A strand-rich protein face poses an awkward chemical problem: small polar side chains alternate with hydrophobic ones, so a binder must cover the greasy parts without stranding hydroxyls or charges. The target here was such a surface, on an Ig-like domain of rat MAM domain-containing glycosylphosphatidylinositol anchor protein 2. All structures and changes in binding were computational predictions, and none was checked by experiment.

Target sequence: PDPYHKDDNIQIGREVKISCQVEAVPSEELTFSWFKNGRPLRSSERMVITQTDPDVSPGTTNLDIIDLKFTDFGTYTCVASLKGGGISDISIDVNIS

Starting binder, a 63-residue minibinder: MKFKSKEEAKEYFRERLKERLEREGIPIEEIPEEDLEYMAETMLKHGIDAEILVRIYAKYFKN

A model of the two together, with the target as the first chain:
Amino acid sequence: PDPYHKDDNIQIGREVKISCQVEAVPSEELTFSWFKNGRPLRSSERMVITQTDPDVSPGTTNLDIIDLKFTDFGTYTCVASLKGGGISDISIDVNIS
Amino acid sequence: MKFKSKEEAKEYFRERLKERLEREGIPIEEIPEEDLEYMAETMLKHGIDAEILVRIYAKYFKN
Repeated sequence: PDPYHKDDNIQIGREVKISCQVEAVPSEELTFSWFKNGRPLRSSERMVITQTDPDVSPGTTNLDIIDLKFTDFGTYTCVASLKGGGISDISIDVNIS
Repeated sequence: MKFKSKEEAKEYFRERLKERLEREGIPIEEIPEEDLEYMAETMLKHGIDAEILVRIYAKYFKN
């Protein structure tokens, strides 16, 4: 699957969702970490990190940016790693501007 | 690579980052302690390859 992200509804004050999907077997063994402009990004009141129900979209992590501010523009990176190893870790960059 | 402690992981990340920044000709700046803590915990808890984390974090120092 293509980790495609649609930017056509980016507006200050609105919610923006960024999704990363990684094909791995077993997908439930995947772990995800998010970064903004290289620095670690942690969950907060405005930055909500979730995983989509595996029955709906396996291997998918989401970052919801609530009440978008100009300071939220930048490059967001999600990194996926398979527990126990066996494959190289994967990173995906998404620009918000 | 397995680390015996968070401090060992922090030192490993710091050294790998410094080596990369020097190789790329990027000025070395202080690493925020909270970021270093996060990277170390990420390597210990999730086993993410340090080189990937270093590559990502190095972007912070560019431009």

In the starting model, the binder's helix 2 ran from the target's Arg39, Pro40 and Arg42 loop toward its Thr31. Helix 3 and the loop before it covered the target's Phe35, Thr77, Val79 and the stretch from Asp89 to Asp93. Each round mutated the best binder so far, called the template, and was compared with it.

Round 1 changed Met39 to Ile, Thr42 to Asp and Ile52 to Phe, and the variant ranked higher, becoming the template. On helix 2, Asp42 turned a marginal contact with the target's Ser33 into a hydrogen bond, while Ile39 kept the target's Pro40 but gave up Phe35. On helix 3, Phe52 extended its coverage from the target's Val79 and Asp89 to Ile90 and Ser91, although binder Ile56 lost the target's Thr77. Either the hydrogen bond or the broader packing could have helped.

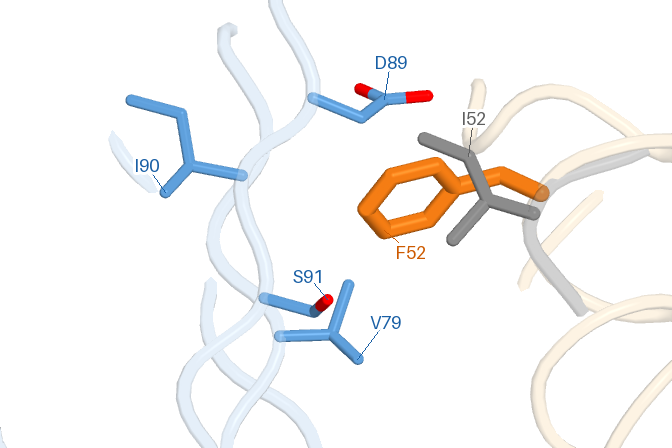
Ile52 to Phe beside the target's Val79, Asp89, Ile90 and Ser91, with the old side chain gray, the new one orange and target residues blue. Throughout, dashed lines are the polar contacts of just the one model drawn; some don't hold up in repeat predictions, and the text doesn't count them.

Round 2 brought Glu29 to Arg, Leu44 to Ile and His46 to Lys. The modelled interface improved, and all three were carried forward. Only position 46, on helix 2, touched the target consistently. Histidine had rested against the target's Thr31 and made a backbone hydrogen bond to Ser81; lysine kept Thr31 and bonded instead to Ser33 and the Phe32 backbone. A flexible donor plausibly suited these strand oxygens. Binder Lys59 also gained a hydrogen bond to the target's Thr77.

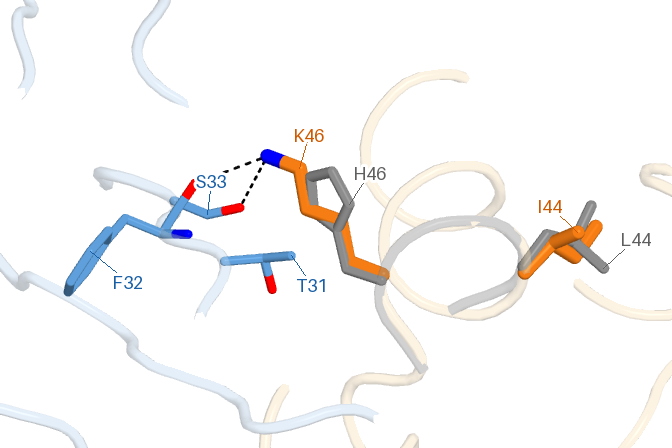
His46 to Lys and Leu44 to Ile, shown with the target's Thr31, Phe32 and Ser33.

In round 3, Asp42 to Lys, Leu53 to Arg and Tyr60 to Gln scored far below the template, and the binder could not be placed reliably. The template had used Asp42 to bond to the target's Ser33, Leu53 to cover Phe35 and Tyr60 to lie against Arg39. Losing the acceptor, or putting a charge into the hydrophobic contact, may have been costly.

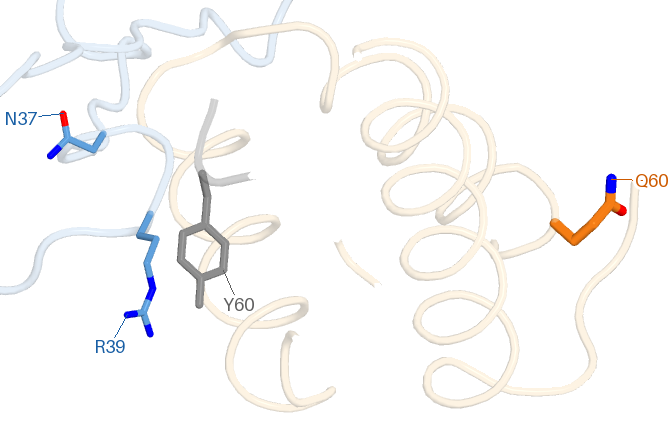
Tyr60 to Gln near the target's Asn37 and Arg39, with the variant laid onto the template's pose.

Round 4 combined Phe52 to Tyr, Leu53 to Ile and Tyr60 to Lys, which ranked much lower and left the binding mode uncertain. Tyrosine added a hydroxyl to the ring that had covered the target's Val79, and isoleucine reshaped the contact with its Phe35. Lys60 would have set a positive charge beside the target's Arg39, a possible source of repulsion.

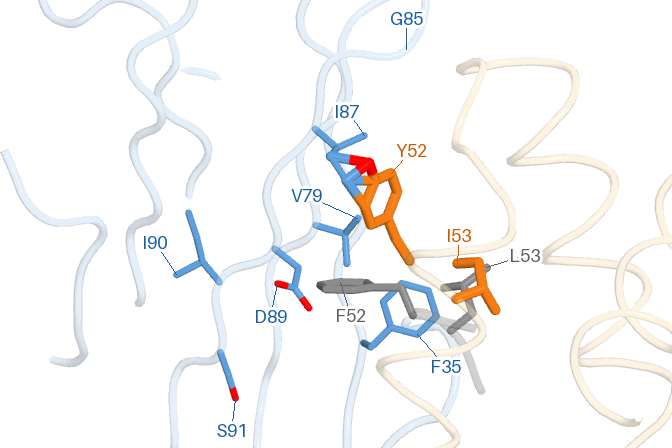
Phe52 to Tyr and Leu53 to Ile among the target's Phe35, Val79, Asp89, Ile90 and Ser91.

Glu34 to Ala, Tyr38 to Arg and Lys59 to Met, in round 5, were expected to reduce affinity sharply. The binder's Glu34 and Lys59 had formed salt bridges to the target's Arg39 and Asp93, and its Tyr38 had lain across Pro40 and Arg42. The variant settled elsewhere, with Ala34 free, Arg38 grazing the target's Glu23 and Ala24, and Met59 against its Leu82. The original contacts had probably helped fix the orientation.

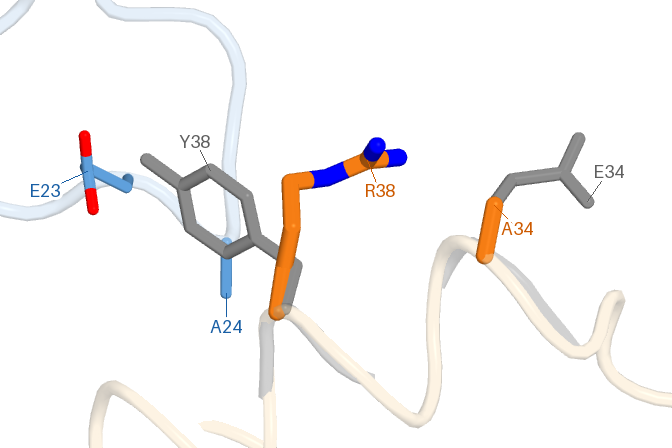
Tyr38 to Arg and Glu34 to Ala, with the target's Glu23 and Ala24 and the old binder laid onto the new pose.

With Asp42 to His, Ile48 to Ser and Ile56 to Tyr in round 6, the modelled interface deteriorated severely and no dependable arrangement emerged. Serine would have offered little to the target's Val79, which the loop residue Ile48 had covered. Tyrosine may have been too bulky for Ile56's place against the target's Phe35 and Gly38, and the Asp42 bond to target Ser33 was also at stake.

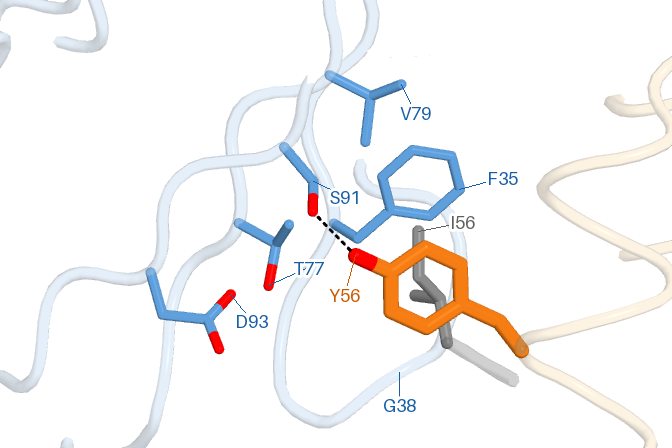
Ile56 to Tyr, with the target's Phe35, Gly38, Thr77 and Val79.

Round 7 tried Asp35 to Ser, Phe52 to Asp and Tyr60 to Phe, and scored far lower, without a trustworthy docking. Serine could not reproduce the binder's Asp35 salt bridge to the target's Arg39. Asp52 replaced a hydrophobic cover for the target's Val79 with an acid near its Asp89, likely a poor match on both counts. The milder change at binder position 60 could not be judged separately.

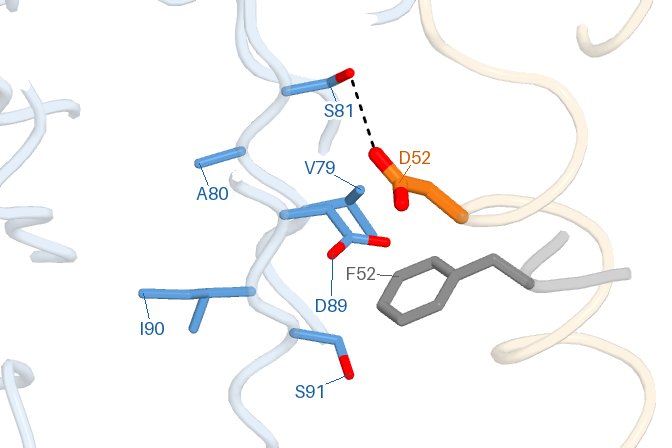
Phe52 to Asp beside the target's Val79, Asp89, Ile90 and Ser91.

Round 8's Lys46 to Phe, Ile48 to Tyr and Ile56 to Asn were predicted to destabilize the complex greatly. Tyr48 gained hydrogen bonds to the target's Ser33 and kept Val79, but Phe46 retained only the Thr31 contact, without lysine's hydrogen bonds. Asn56 merely brushed the target's Phe35 and Gly38. The new polar contacts apparently did not make up for these losses.

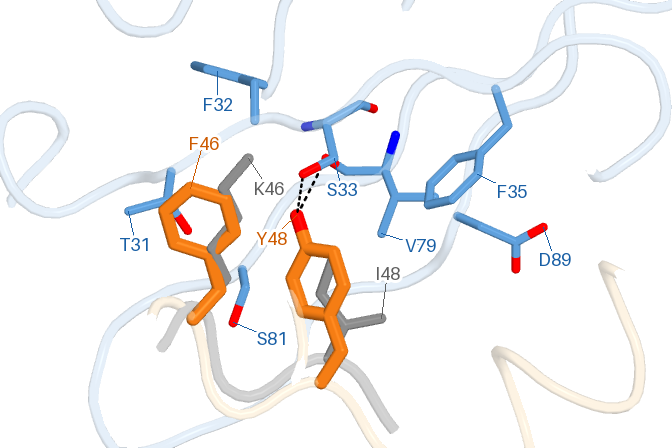
Ile48 to Tyr and Lys46 to Phe, with the target's Thr31, Phe32, Ser33, Val79 and Ser81.

Round 9 made Asp35 to Gln, Tyr38 to Ala and Gly47 to Asn; the result ranked far lower and had no convincing position on the target. The first two removed the charge paired with the target's Arg39 and the ring covering its Pro40 and Arg42. Binder Gly47 had hardly reached the target's Ser81, but replacing a loop glycine could have strained the turn.

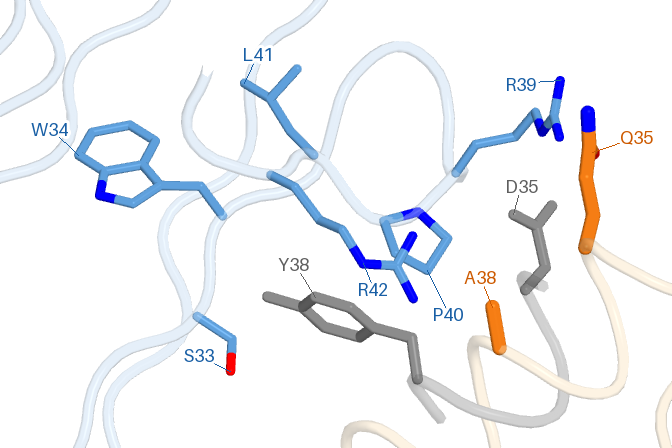
Tyr38 to Ala and Asp35 to Gln near the target's Arg39, Pro40 and Arg42, with the variant laid onto the template's pose.

Lys45 to Arg, Arg55 to Leu and Ile56 to Met scored below the template in round 10. Leu55 lost arginine's hydrogen bond to the target's Ser91, and position 45 lost a faint contact with its Lys83. Met56 kept the target's Phe35 and Gly38 and added Thr77, so a hydrophobic replacement seemed to fit. The decline may have reflected lost polar contacts, which included the salt bridge from binder Glu34 to target Arg39.

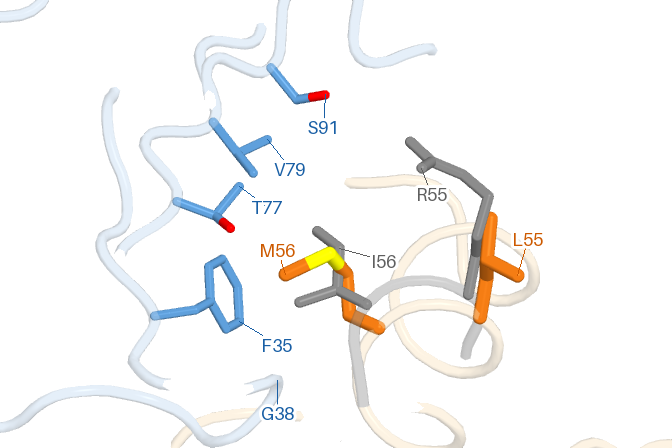
Ile56 to Met and Arg55 to Leu, with the target's Phe35, Gly38, Thr77 and Ser91.

In round 11, Asp35 to Arg, Lys46 to Phe and Ile48 to Tyr were expected to reduce affinity greatly, and the placement was unreliable. The two aromatic mutations had still allowed a defined complex in round 8. That cast suspicion on the binder's Arg35, which turned a salt bridge with the target's Arg39 into a likely repulsion.

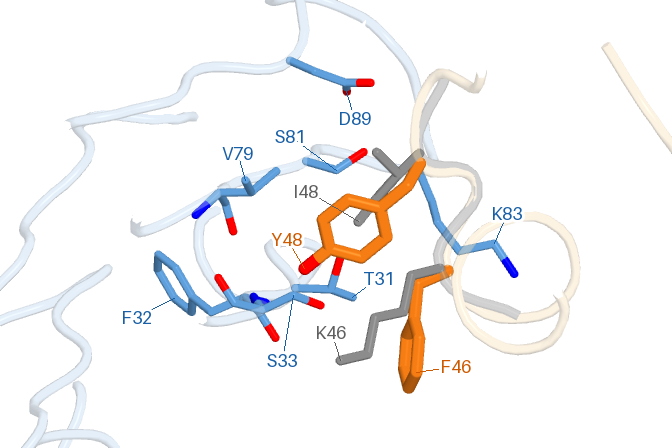
Lys46 to Phe and Ile48 to Tyr near the target's Thr31, Ser33 and Val79, with the variant laid onto the template's pose.

Round 12, with Glu34 to Ile, Ile39 to Val and Tyr57 to Lys, ranked far below the template and gave no credible complex. All three positions had faced the target's Arg39 and Pro40. The mutations removed a salt bridge, shortened a hydrophobic contact and exchanged a ring for a positive charge near the arginine, any of which could have contributed.

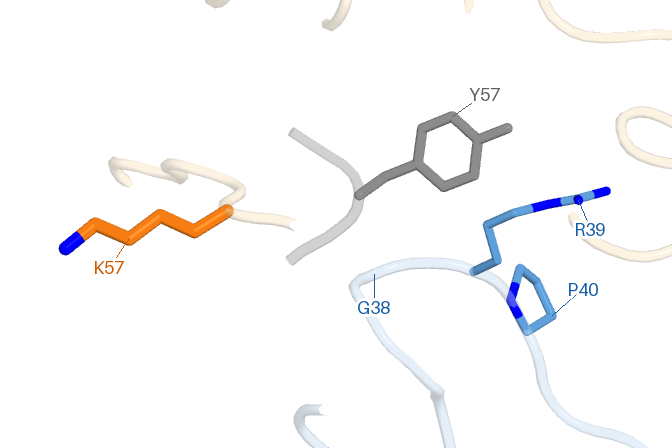
Tyr57 to Lys by the target's Gly38, Arg39 and Pro40, with the variant laid onto the template's pose.

The modelled interface deteriorated markedly in round 13, after Glu34 to Ile, Tyr38 to Phe and Lys46 to Glu. Phe38 preserved the contacts with the target's Pro40 and Arg42. However, Ile34 left the target's Arg39, and Glu46 stayed at Thr31 without lysine's bonds to Phe32 and Ser33. Binder Ile56 and Tyr57 also lost packing. New salt bridges from binder Glu41 and Asp42 to target Arg42 evidently did not compensate.

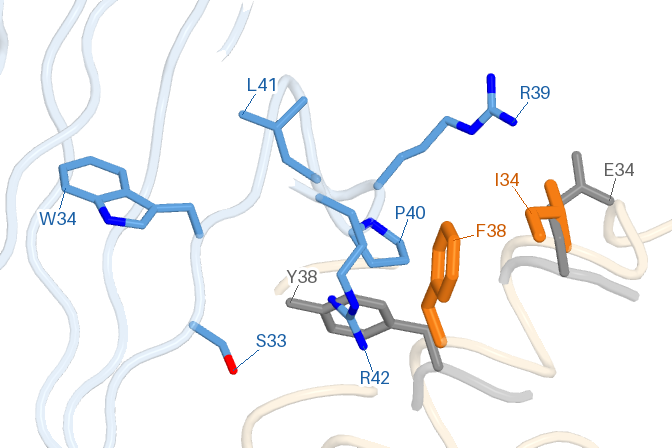
Tyr38 to Phe and Glu34 to Ile, with the target's Arg39, Pro40, Leu41 and Arg42.

Round 14 introduced Asp35 to Ala, Lys46 to Phe and Lys59 to Glu, scoring far lower with the binder's position unresolved. Alanine could not pair with the target's Arg39, nor phenylalanine donate hydrogen bonds to its Phe32 and Ser33. Glu59 put an acid where lysine had paired with the target's Asp93. Polar anchoring was thus probably weakened across the site.

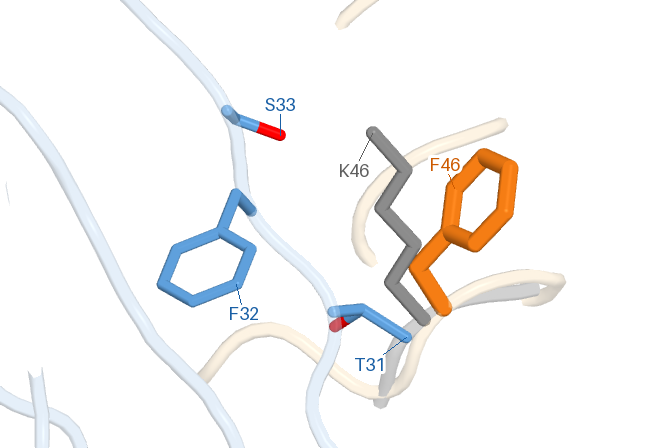
Lys46 to Phe beside the target's Thr31, Phe32 and Ser33, with the variant laid onto the template's pose.

Arg16 to Lys, Lys45 to Arg and Phe52 to Ile, in round 15, were predicted to stabilize the complex, and this variant became the template. Neither Lys16, on helix 1, nor Arg45 held a lasting target contact. The restored Ile52 reached the target's Val79, Asp89, Ile90 and Ser91 just as phenylalanine had, so that coverage did not require a ring. Binder Ile56 regained the target's Thr77, while Lys46 and Lys59 lost their hydrogen bonds to target Ser33 and Thr77. Helix 3 may have fitted more closely, but the contacts did not clearly explain the gain.

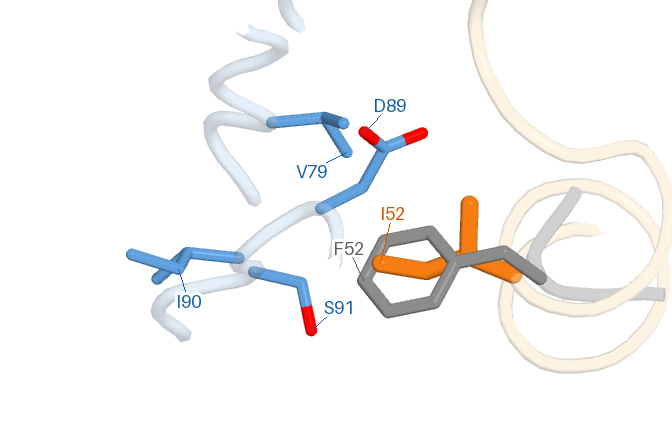
Phe52 to Ile against the target's Val79, Asp89, Ile90 and Ser91.

Round 16 changed Tyr38 to Leu, Asp42 to Met and Leu53 to Gln, and ranked much lower. Leu38 still met the target's Pro40 and Arg42 but lacked tyrosine's hydrogen bond to the Leu41 backbone. Met42 traded the bond to target Ser33 for contact with Pro40, and Gln53 set a polar amide against target Phe35. Binder Ile48 also slipped off the target's Val79, suggesting a looser hydrophobic center.

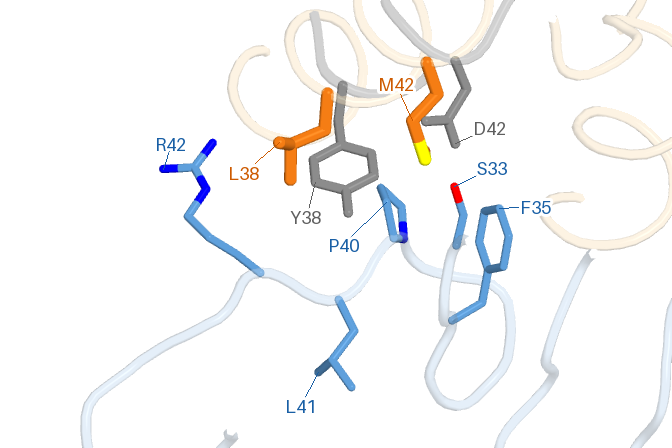
Tyr38 to Leu and Asp42 to Met, with the target's Ser33, Pro40, Leu41 and Arg42.

In round 17, Tyr38 to Leu, Lys46 to Gln and Arg55 to Glu were expected to reduce affinity. Leu38 again missed the target's Leu41, Gln46 bonded to Thr31 but not the Phe32 backbone, and Glu55 lost Ser91. Salt bridges from binder Glu41 and Asp42 to target Arg42 reappeared without rescuing the design. The drop was smaller than in round 16, hinting that Leu38 alone did not account for that larger loss.

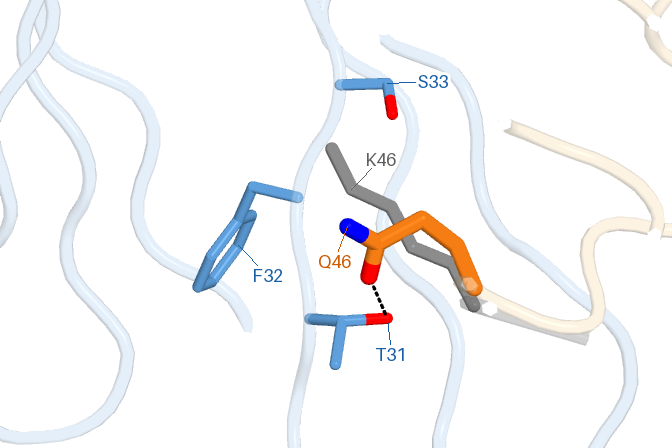
Lys46 to Gln near the target's Thr31, Phe32 and Ser33.

Round 18 applied Ile52 to Met, Ile56 to Arg and Lys59 to Tyr, which scored far below the template. Met52 kept only the target's Val79. Arg56 left the target's Phe35, bonded to Thr77 and Ser91, and took over the Asp93 salt bridge, while Tyr59 moved to target Asn37. Binder Arg55 lost its own bond to target Ser91. The polar network largely replaced existing bonds, seemingly at the expense of hydrophobic packing.

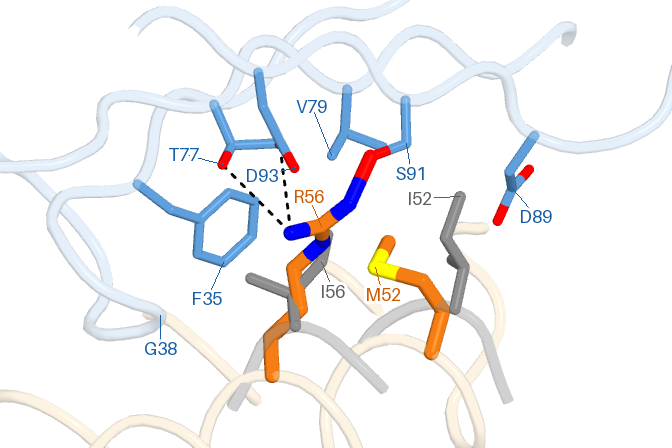
Ile56 to Arg and Ile52 to Met, with the target's Phe35, Thr77, Val79, Ser91 and Asp93.

The best design was the round 15 variant, which ranked far higher than the start and had a confidently modelled interface. It carried Arg16 to Lys, Glu29 to Arg, Met39 to Ile, Thr42 to Asp, Leu44 to Ile, Lys45 to Arg and His46 to Lys, with position 52 back at isoleucine.

Final sequence: MKFKSKEEAKEYFREKLKERLEREGIPIREIPEEDLEYIAEDMIRKGIDAEILVRIYAKYFKN

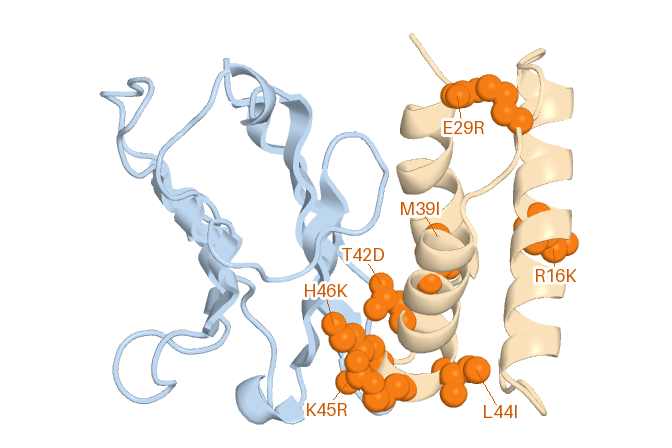
The whole final complex, with the target pale blue, the binder pale orange and side chains that differ from the start as orange spheres.

Because mutations always came together, individual preferences remained inferences. The predictions favored a hydrophobic center, with binder Ile48 and Ile52 over the target's Val79 and binder Leu53 and Ile56 over its Phe35. At the target's Arg39, Pro40 and Arg42 loop, they favored acids at binder positions 34 and 35, tyrosines at 38, 57 and 60, and a hydrophobic residue such as Ile39. Around the rim, they favored binder Asp42 as an acceptor for target Ser33, Lys46 as a donor to the target's Phe32 backbone, Arg55 bonding to target Ser91 and Lys59 pairing with target Asp93. They disfavored designs with polar or charged side chains in the center, positive charges facing the target's Arg39, or acids facing its Asp93, and extra hydrogen bonds or salt bridges did not offset lost hydrophobic packing.